Student: The target is a bacterial peptidase M15A C-terminal domain-containing protein, possibly just one domain: MLQVKIENFSKTEIACKCCGKINVSDKGLICLQAFRYYLNNKFKKNIRLNIESACRCIKHNKEEGGEKLSRHECETKKSDAFDLTSSDIDYRTIYQEAVACKLFSTVIRYDKKHFVHVDTRPRGNYGIEAWGWNK

The starting binder is a nanobody: EVQLVESGGGLVQAGGSLRLSCAASGSISGVNFMGWYRQAPGKQRVVVASINFDGNPTYSNSVKGRFTISRDNAKNTVYLQMNSLKPEDTAVYYCWLISPGMGLYWGQGTQVTVSS

Predicted structure:
């Protein structure tokens, strides 16, 4: 059960698409919520974010080609990853702003699938890692 | 390793004002975000406001125009000025701090009660 409520996103958007499981960290939700409002302030209008993937059970994670330790995996641990698109801004803009806002410790641009992965994984002194991926 | 201490909560009549403070101490370095969530009885914690390291704020729609968040980086302290308070603002207000790649820290919460 989620302790933190996220505005502007439904539980269905967060849940595993295979089984409906919801097991997401508070930090992940707080950062996603803050990013949503950061975009509204940046562009001075309501910017819609679509969650293409968040929680994945072990079965769904494997079907998506995810690693065993994927930040989307939510059956054995709390997930903190979100795959994002927008009907209002291009995925490359999402990438640039996700890096610039400094809320996420990992930001990955998927250049064939046209979405952005964000997560809040621990990185200690390394801070933020961001890159493009030809997938 | 980071401690957050809220102060400034209390009982106030509708239309009144309160100012909350949250002082962070411990191993705080680099870029961080601070903000407030609130929790009414029997409900989840919901966003109130956040502020980045450069002092740029965000607000939920329910408080925009009435609440002002600010921070003092020298003191590692965030403030929430709450004006035009309404009974629906009654909640426990929780301060939080996040640094990229580091953990999430919560304060113990401070009660705000707005009577009609």

How does it sit?

Tutor: Every structure and binding effect here is predicted rather than measured. Numbering is sequential along each chain, not by an antibody scheme. The binder's framework residues Tyr37 and Trp106 cover target Val4 and Ile30, while its Arg45 pairs backbones with target Gln3 and Lys5. CDR1 meets target Lys102 and Leu103, and CDR3 lies along the target helix bearing Lys27, Ile30 and Cys31.

Student: Binder Phe33 touches target Lys102 and Leu103, and Pro100 touches target Ile128. If built, would a candidate with F33W and P100E beat the start at binding?

Tutor: Most likely, yes; it is predicted better and becomes the baseline. Trp33 reaches target Ala34, Tyr38 and Leu103 and hydrogen-bonds to the Cys101 backbone, while Glu100 only grazes the target. The larger ring and its NH plausibly explain the gain, though neither substitution is isolated.

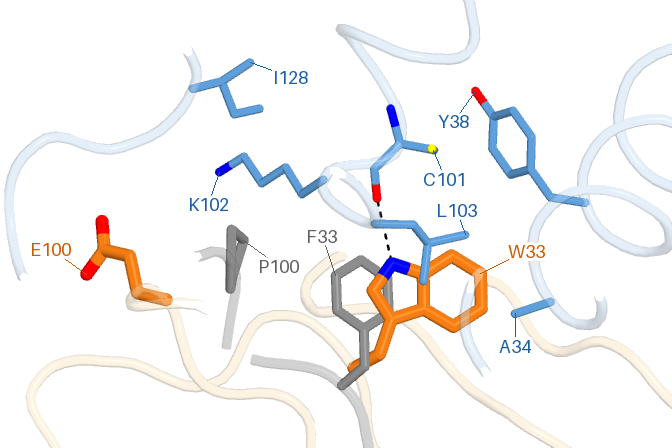
F33W and P100E near target Ala34, Tyr38, Cys101 and Ile128, with old side chains gray, new ones orange and target residues blue. Throughout, dashed lines are the polar contacts of just the one model drawn; the text counts only contacts that most of the models share.

Student: Binder Asn32 hydrogen-bonds to target Lys102's backbone, Ile98 touches target Lys27 and Cys31, and Gly101 skims the target's Gly124 loop. Your verdict on N32H, I98R and G101A?

Tutor: A major predicted hindrance. No reliable pose emerges, so contacts cannot explain it, though arginine may suit the nonpolar spot at 98 poorly.

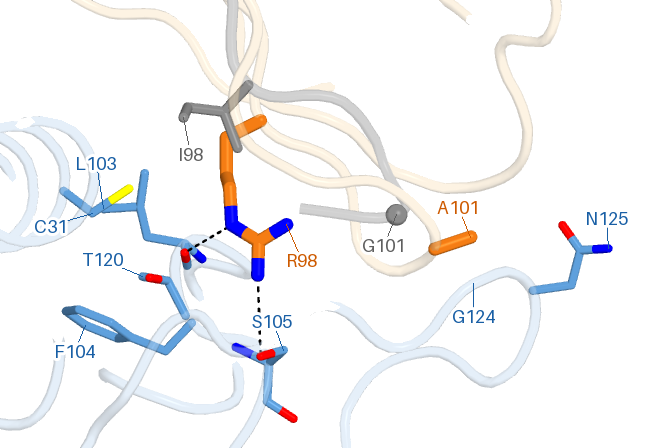
I98R and G101A with target Cys31, Leu103 and Gly124.

Student: Binder Leu104 rests against target Asp26, Lys27 and Ile30. Can L104R, with N32R and G101S, be regarded as beneficial?

Tutor: No, it is predicted to be very detrimental. The pose shifts, and Arg104 turns toward target Leu103 and Thr120. Arg32 loses the backbone hydrogen bond and puts positive charge beside target Lys102, probably repelling it.

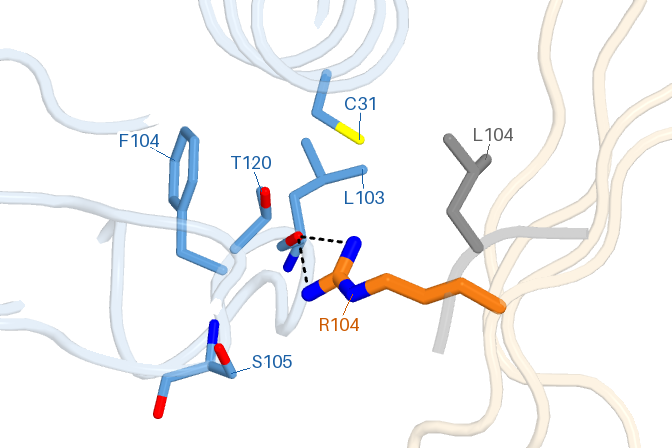
L104R near target Leu103 and Thr120, with the old binder laid onto the new pose.

Student: Binder Met102 lies against target Phe104, Ser105 and Thr120, and Pro57 grazes target Asn41. Are P57G, M102N and L104F predicted to strengthen binding?

Tutor: No, it appears much weaker. Asn102 hydrogen-bonds to target Ser105 but leaves Phe104 and Thr120, while the binder's new Phe104 touches target Lys27 and Ile30. Lost nonpolar contact or a looser backbone at Gly57 could be responsible.

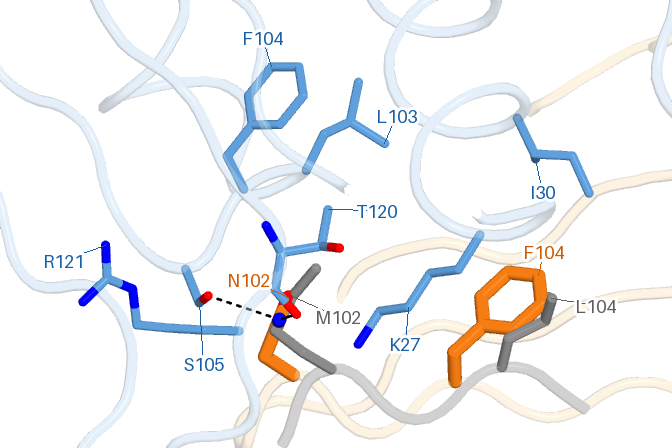
M102N and L104F with target Lys27, Ile30, Phe104 and Ser105.

Student: Binder Gly103 just brushes target Lys27. Is G103L with L104V a predicted improvement on the baseline?

Tutor: No, a large step backward. The pose shifts, Leu103 of the binder finds no lasting partner, and Val104 retains only target Lys27. Valine may be too short to cover the helix.

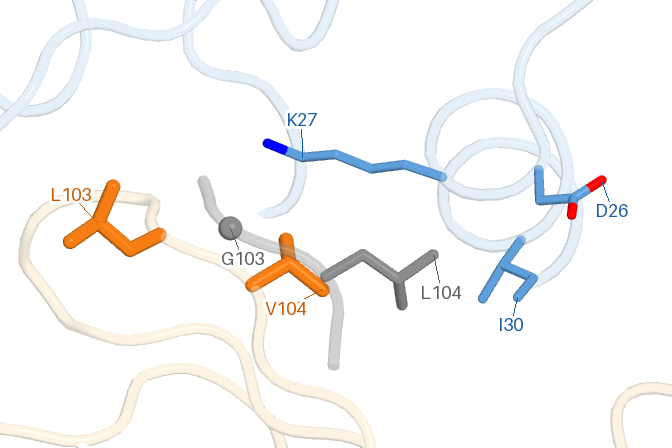
L104V and G103L with target Asp26, Lys27 and Ile30.

Student: Would I regret ordering N32D and P57T, which replace the residues facing target Lys102 and Asn41?

Tutor: Probably; predicted binding gets far worse. Aspartate beside lysine sounds attractive, but there is no dependable pose to show such pairing or explain the loss.

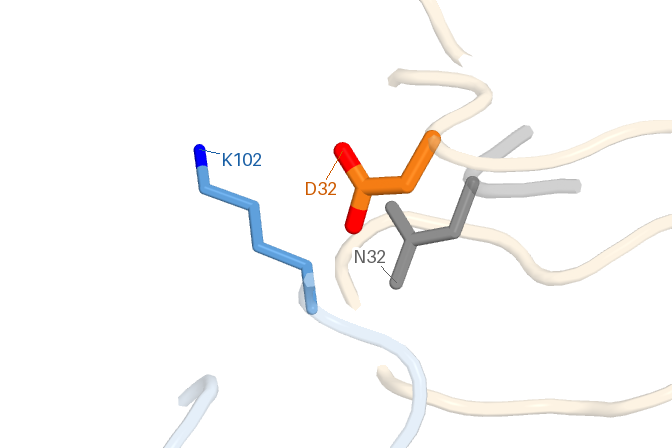
N32D beside target Lys102.

Student: N32D, G101N and L104Y alter the residues at target Lys102, the Gly124 loop and the Ile30 helix. Would that candidate beat the baseline?

Tutor: Probably not; it is predicted to fall far short. Asn101 hydrogen-bonds to target Asn125, and Tyr104 to the backbones of target Leu103 and Ser105. However, the bonds from binder 32 to target Lys102 and from binder Met102 to target Lys27 disappear. The new bonds apparently do not compensate.

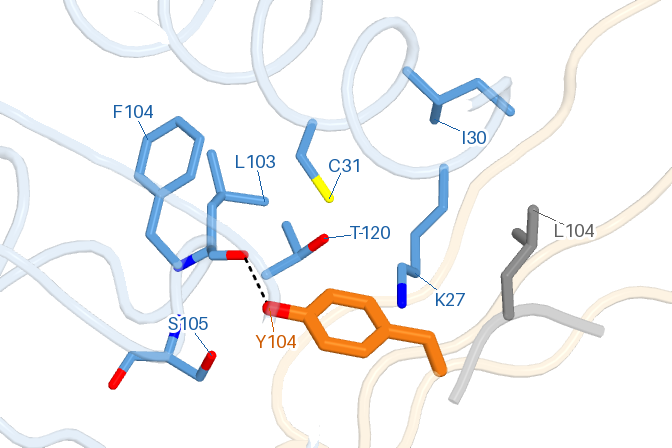
L104Y with target Lys27, Cys31, Leu103 and Ser105.

Student: Binder Thr58 touches target Tyr37 and Tyr38, and Glu100 scarcely reaches target Gly124. Are T58I, E100D and L104M a help, a hindrance or neither?

Tutor: A large hindrance, as modelled. Ile58 adds target Ala34, but binder Trp33 loses it, and Met104 keeps only target Lys27. Reduced coverage of the helix may be the cost.

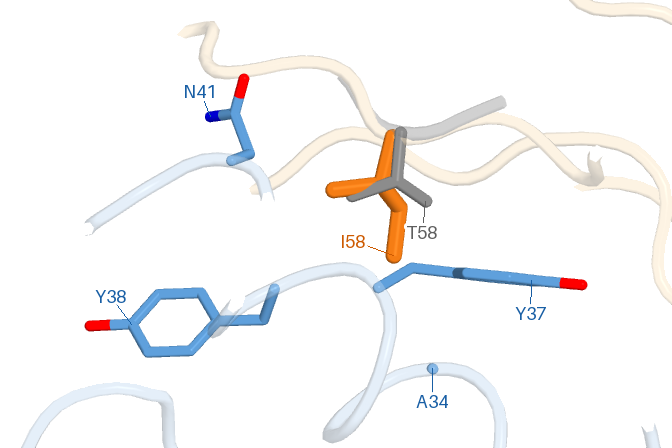
T58I with target Ala34, Tyr37 and Tyr38.

Student: Binder Trp33 contacts target Ala34, Tyr38, Cys101 and Leu103, whereas Tyr59 only brushes target Tyr37. Are W33L and Y59M beneficial?

Tutor: No, they are computed to be strongly detrimental. Leu33 retains only target Leu103, and its side chain cannot hydrogen-bond. Met59 remains peripheral, so losing the indole is the likelier cause.

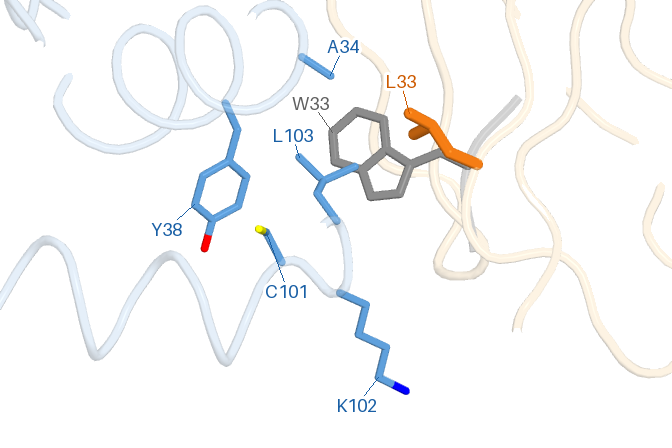
W33L with target Ala34, Tyr38, Cys101 and Leu103.

Student: M102Y and L104N replace the methionine by target Phe104 and the leucine on the helix. Is binding predicted to be stronger?

Tutor: No, it appears weaker. Tyr102 spreads across target Lys102 through Ser105 and reaches Ile128, but Asn104 lets go of target Asp26 and Ile30. A small polar group probably covers that isoleucine poorly.

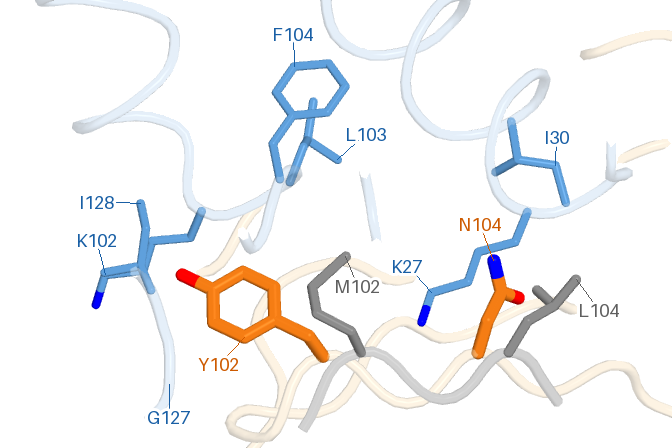
M102Y and L104N with target Lys27, Ile30, Phe104 and Ile128.

Student: With binder Ile98 on target Lys27 and Cys31, and Met102 reaching target Thr120, would I98V and M102P be an improvement?

Tutor: No, a predicted step backward. Val98 keeps only target Cys31. Pro102 preserves the backbone bond to target Lys27 but none of methionine's packing, suggesting these shorter side chains leave space unfilled.

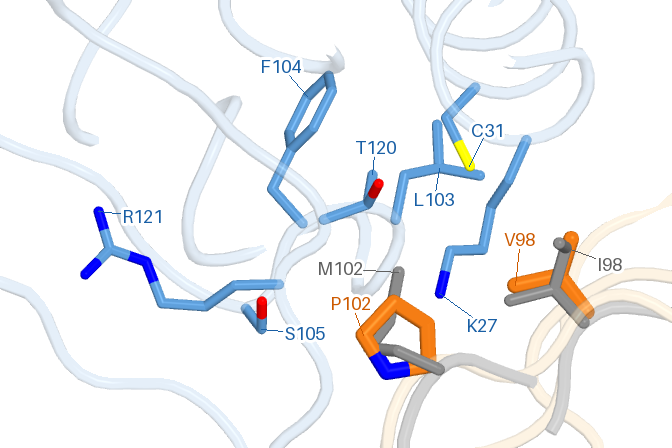
M102P and I98V with target Lys27, Cys31, Phe104 and Thr120.

Student: Would I regret N32Q, P57H and L104Q, at the contacts with target Lys102, Asn41 and the Ile30 helix?

Tutor: Probably; expected binding gets much worse. His57 gains a backbone hydrogen bond to target Asn41, and Gln104 still touches target Lys27 and Ile30, but Gln32 loses its bond to target Lys102. That bond may need asparagine's exact geometry.

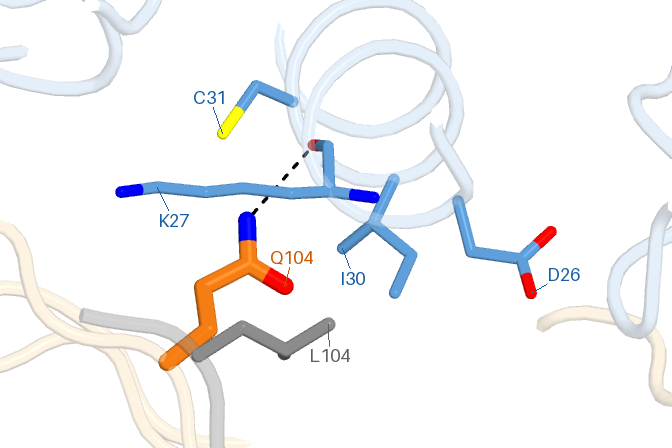
L104Q with target Asp26, Lys27, Ile30 and Cys31.

Student: Binder Ile98 and Leu104 share that helix, and Gly101 hardly touches its target loop. Would I98L, G101D and L104F beat the baseline?

Tutor: Most likely, yes; the prediction improves, and this becomes the baseline. Leu98 bridges target Cys31 and Leu103, Asp101 settles against target Gly124, and Phe104 covers target Lys27 and Ile30. Binder Trp106 and Arg45 gain hydrogen bonds to target Asp26 and Gln3, respectively. A snugger fit seems likely, but credit belongs to the combination, since L104F also appeared in a much poorer candidate.

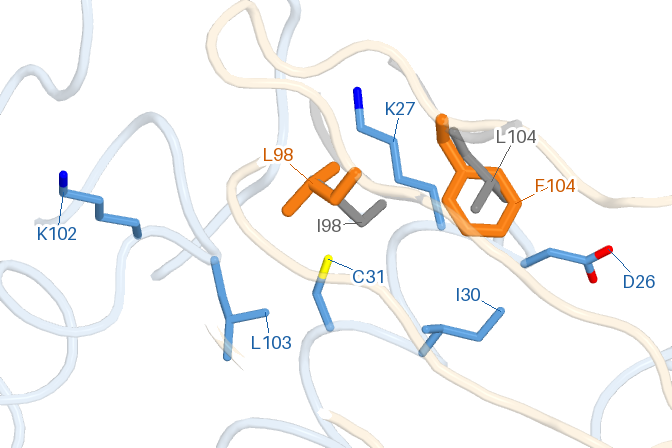
L104F and I98L with target Lys27, Ile30, Cys31 and Leu103.

Student: Binder Asp101 now meets target Gly124, and Met102 meets target Lys27, Phe104, Ser105 and Thr120. Your verdict on D101H and M102F?

Tutor: Neither help nor hindrance in the prediction, so the baseline stays. His101 hydrogen-bonds to target Gly124's backbone, and Phe102 trades packing against target Lys27 and Thr120 for Leu103 and Ile128. Gains and losses may cancel.

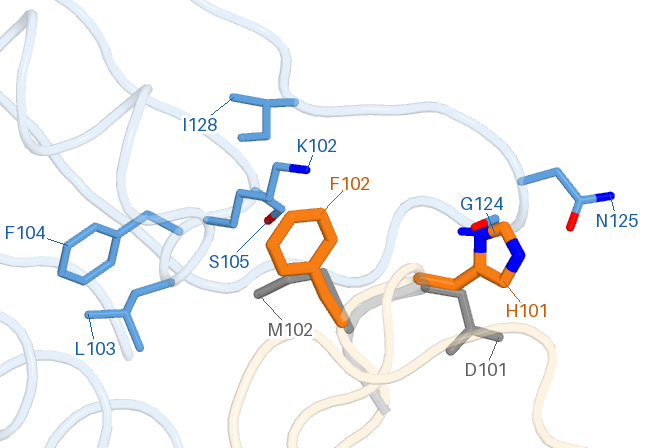
M102F and D101H with target Leu103, Phe104, Gly124 and Ile128.

Student: Binder Asn32 and Met102 still hydrogen-bond to target Lys102 and Lys27, respectively. Can N32D with M102Q be considered beneficial?

Tutor: No, it is modelled as highly detrimental. Both bonds vanish, and Gln102 touches only target Ser105 and Pro122. Aspartate lacks asparagine's side-chain donor and glutamine is more polar than methionine, so either could contribute.

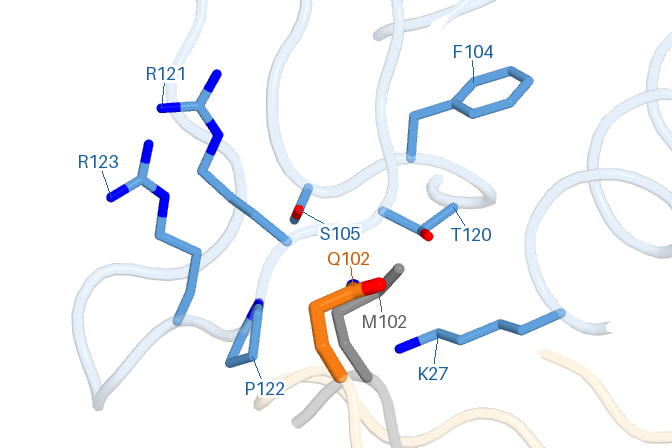
M102Q with target Lys27, Phe104, Ser105 and Pro122.

Student: Binder Phe53 leans on target Lys102, and Thr58 on target Tyr37. Are F53I and T58Y predicted to strengthen binding?

Tutor: No, it appears comparable, and neither is kept. Tyr58 extends to target Tyr38 and Asn41, while Ile53 makes no consistent contact, perhaps an even trade.

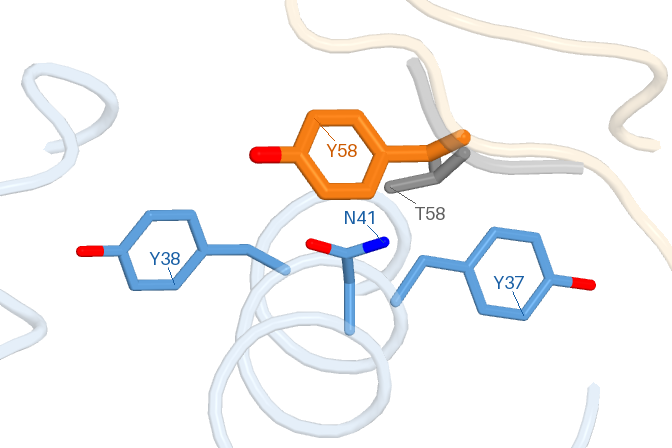
T58Y with target Tyr37, Tyr38 and Asn41.

Student: Which design is best overall?

Tutor: The one carrying F33W, I98L, P100E, G101D and L104F, predicted to bind far better than the start: EVQLVESGGGLVQAGGSLRLSCAASGSISGVNWMGWYRQAPGKQRVVVASINFDGNPTYSNSVKGRFTISRDNAKNTVYLQMNSLKPEDTAVYYCWLLSEDMGFYWGQGTQVTVSS

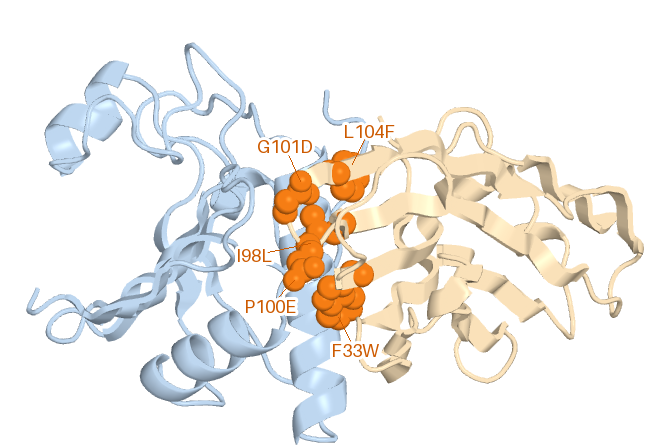
The final complex, target pale blue and binder pale orange, with side chains that differ from the start as orange spheres.

Student: So what does this target want from a binder?

Tutor: The predictions favor tryptophan at binder 33 and asparagine at 32, both hydrogen-bonding to the target backbone. In CDR3, they favor leucine at 98 and phenylalanine at 104 over the target helix, together with aspartate at 101, and a sizeable nonpolar side chain such as methionine at 102. The unvaried binder residues Tyr37, Arg45 and Trp106 hold the target's N-terminal stretch and that helix.

They disfavor replacing Asn32, shrinking 33 or 98, and putting short or strongly polar side chains at 102 or 104. Every candidate combines substitutions, so these preferences are inferences, but extra hydrogen bonds repeatedly fail to rescue candidates that give up existing packing.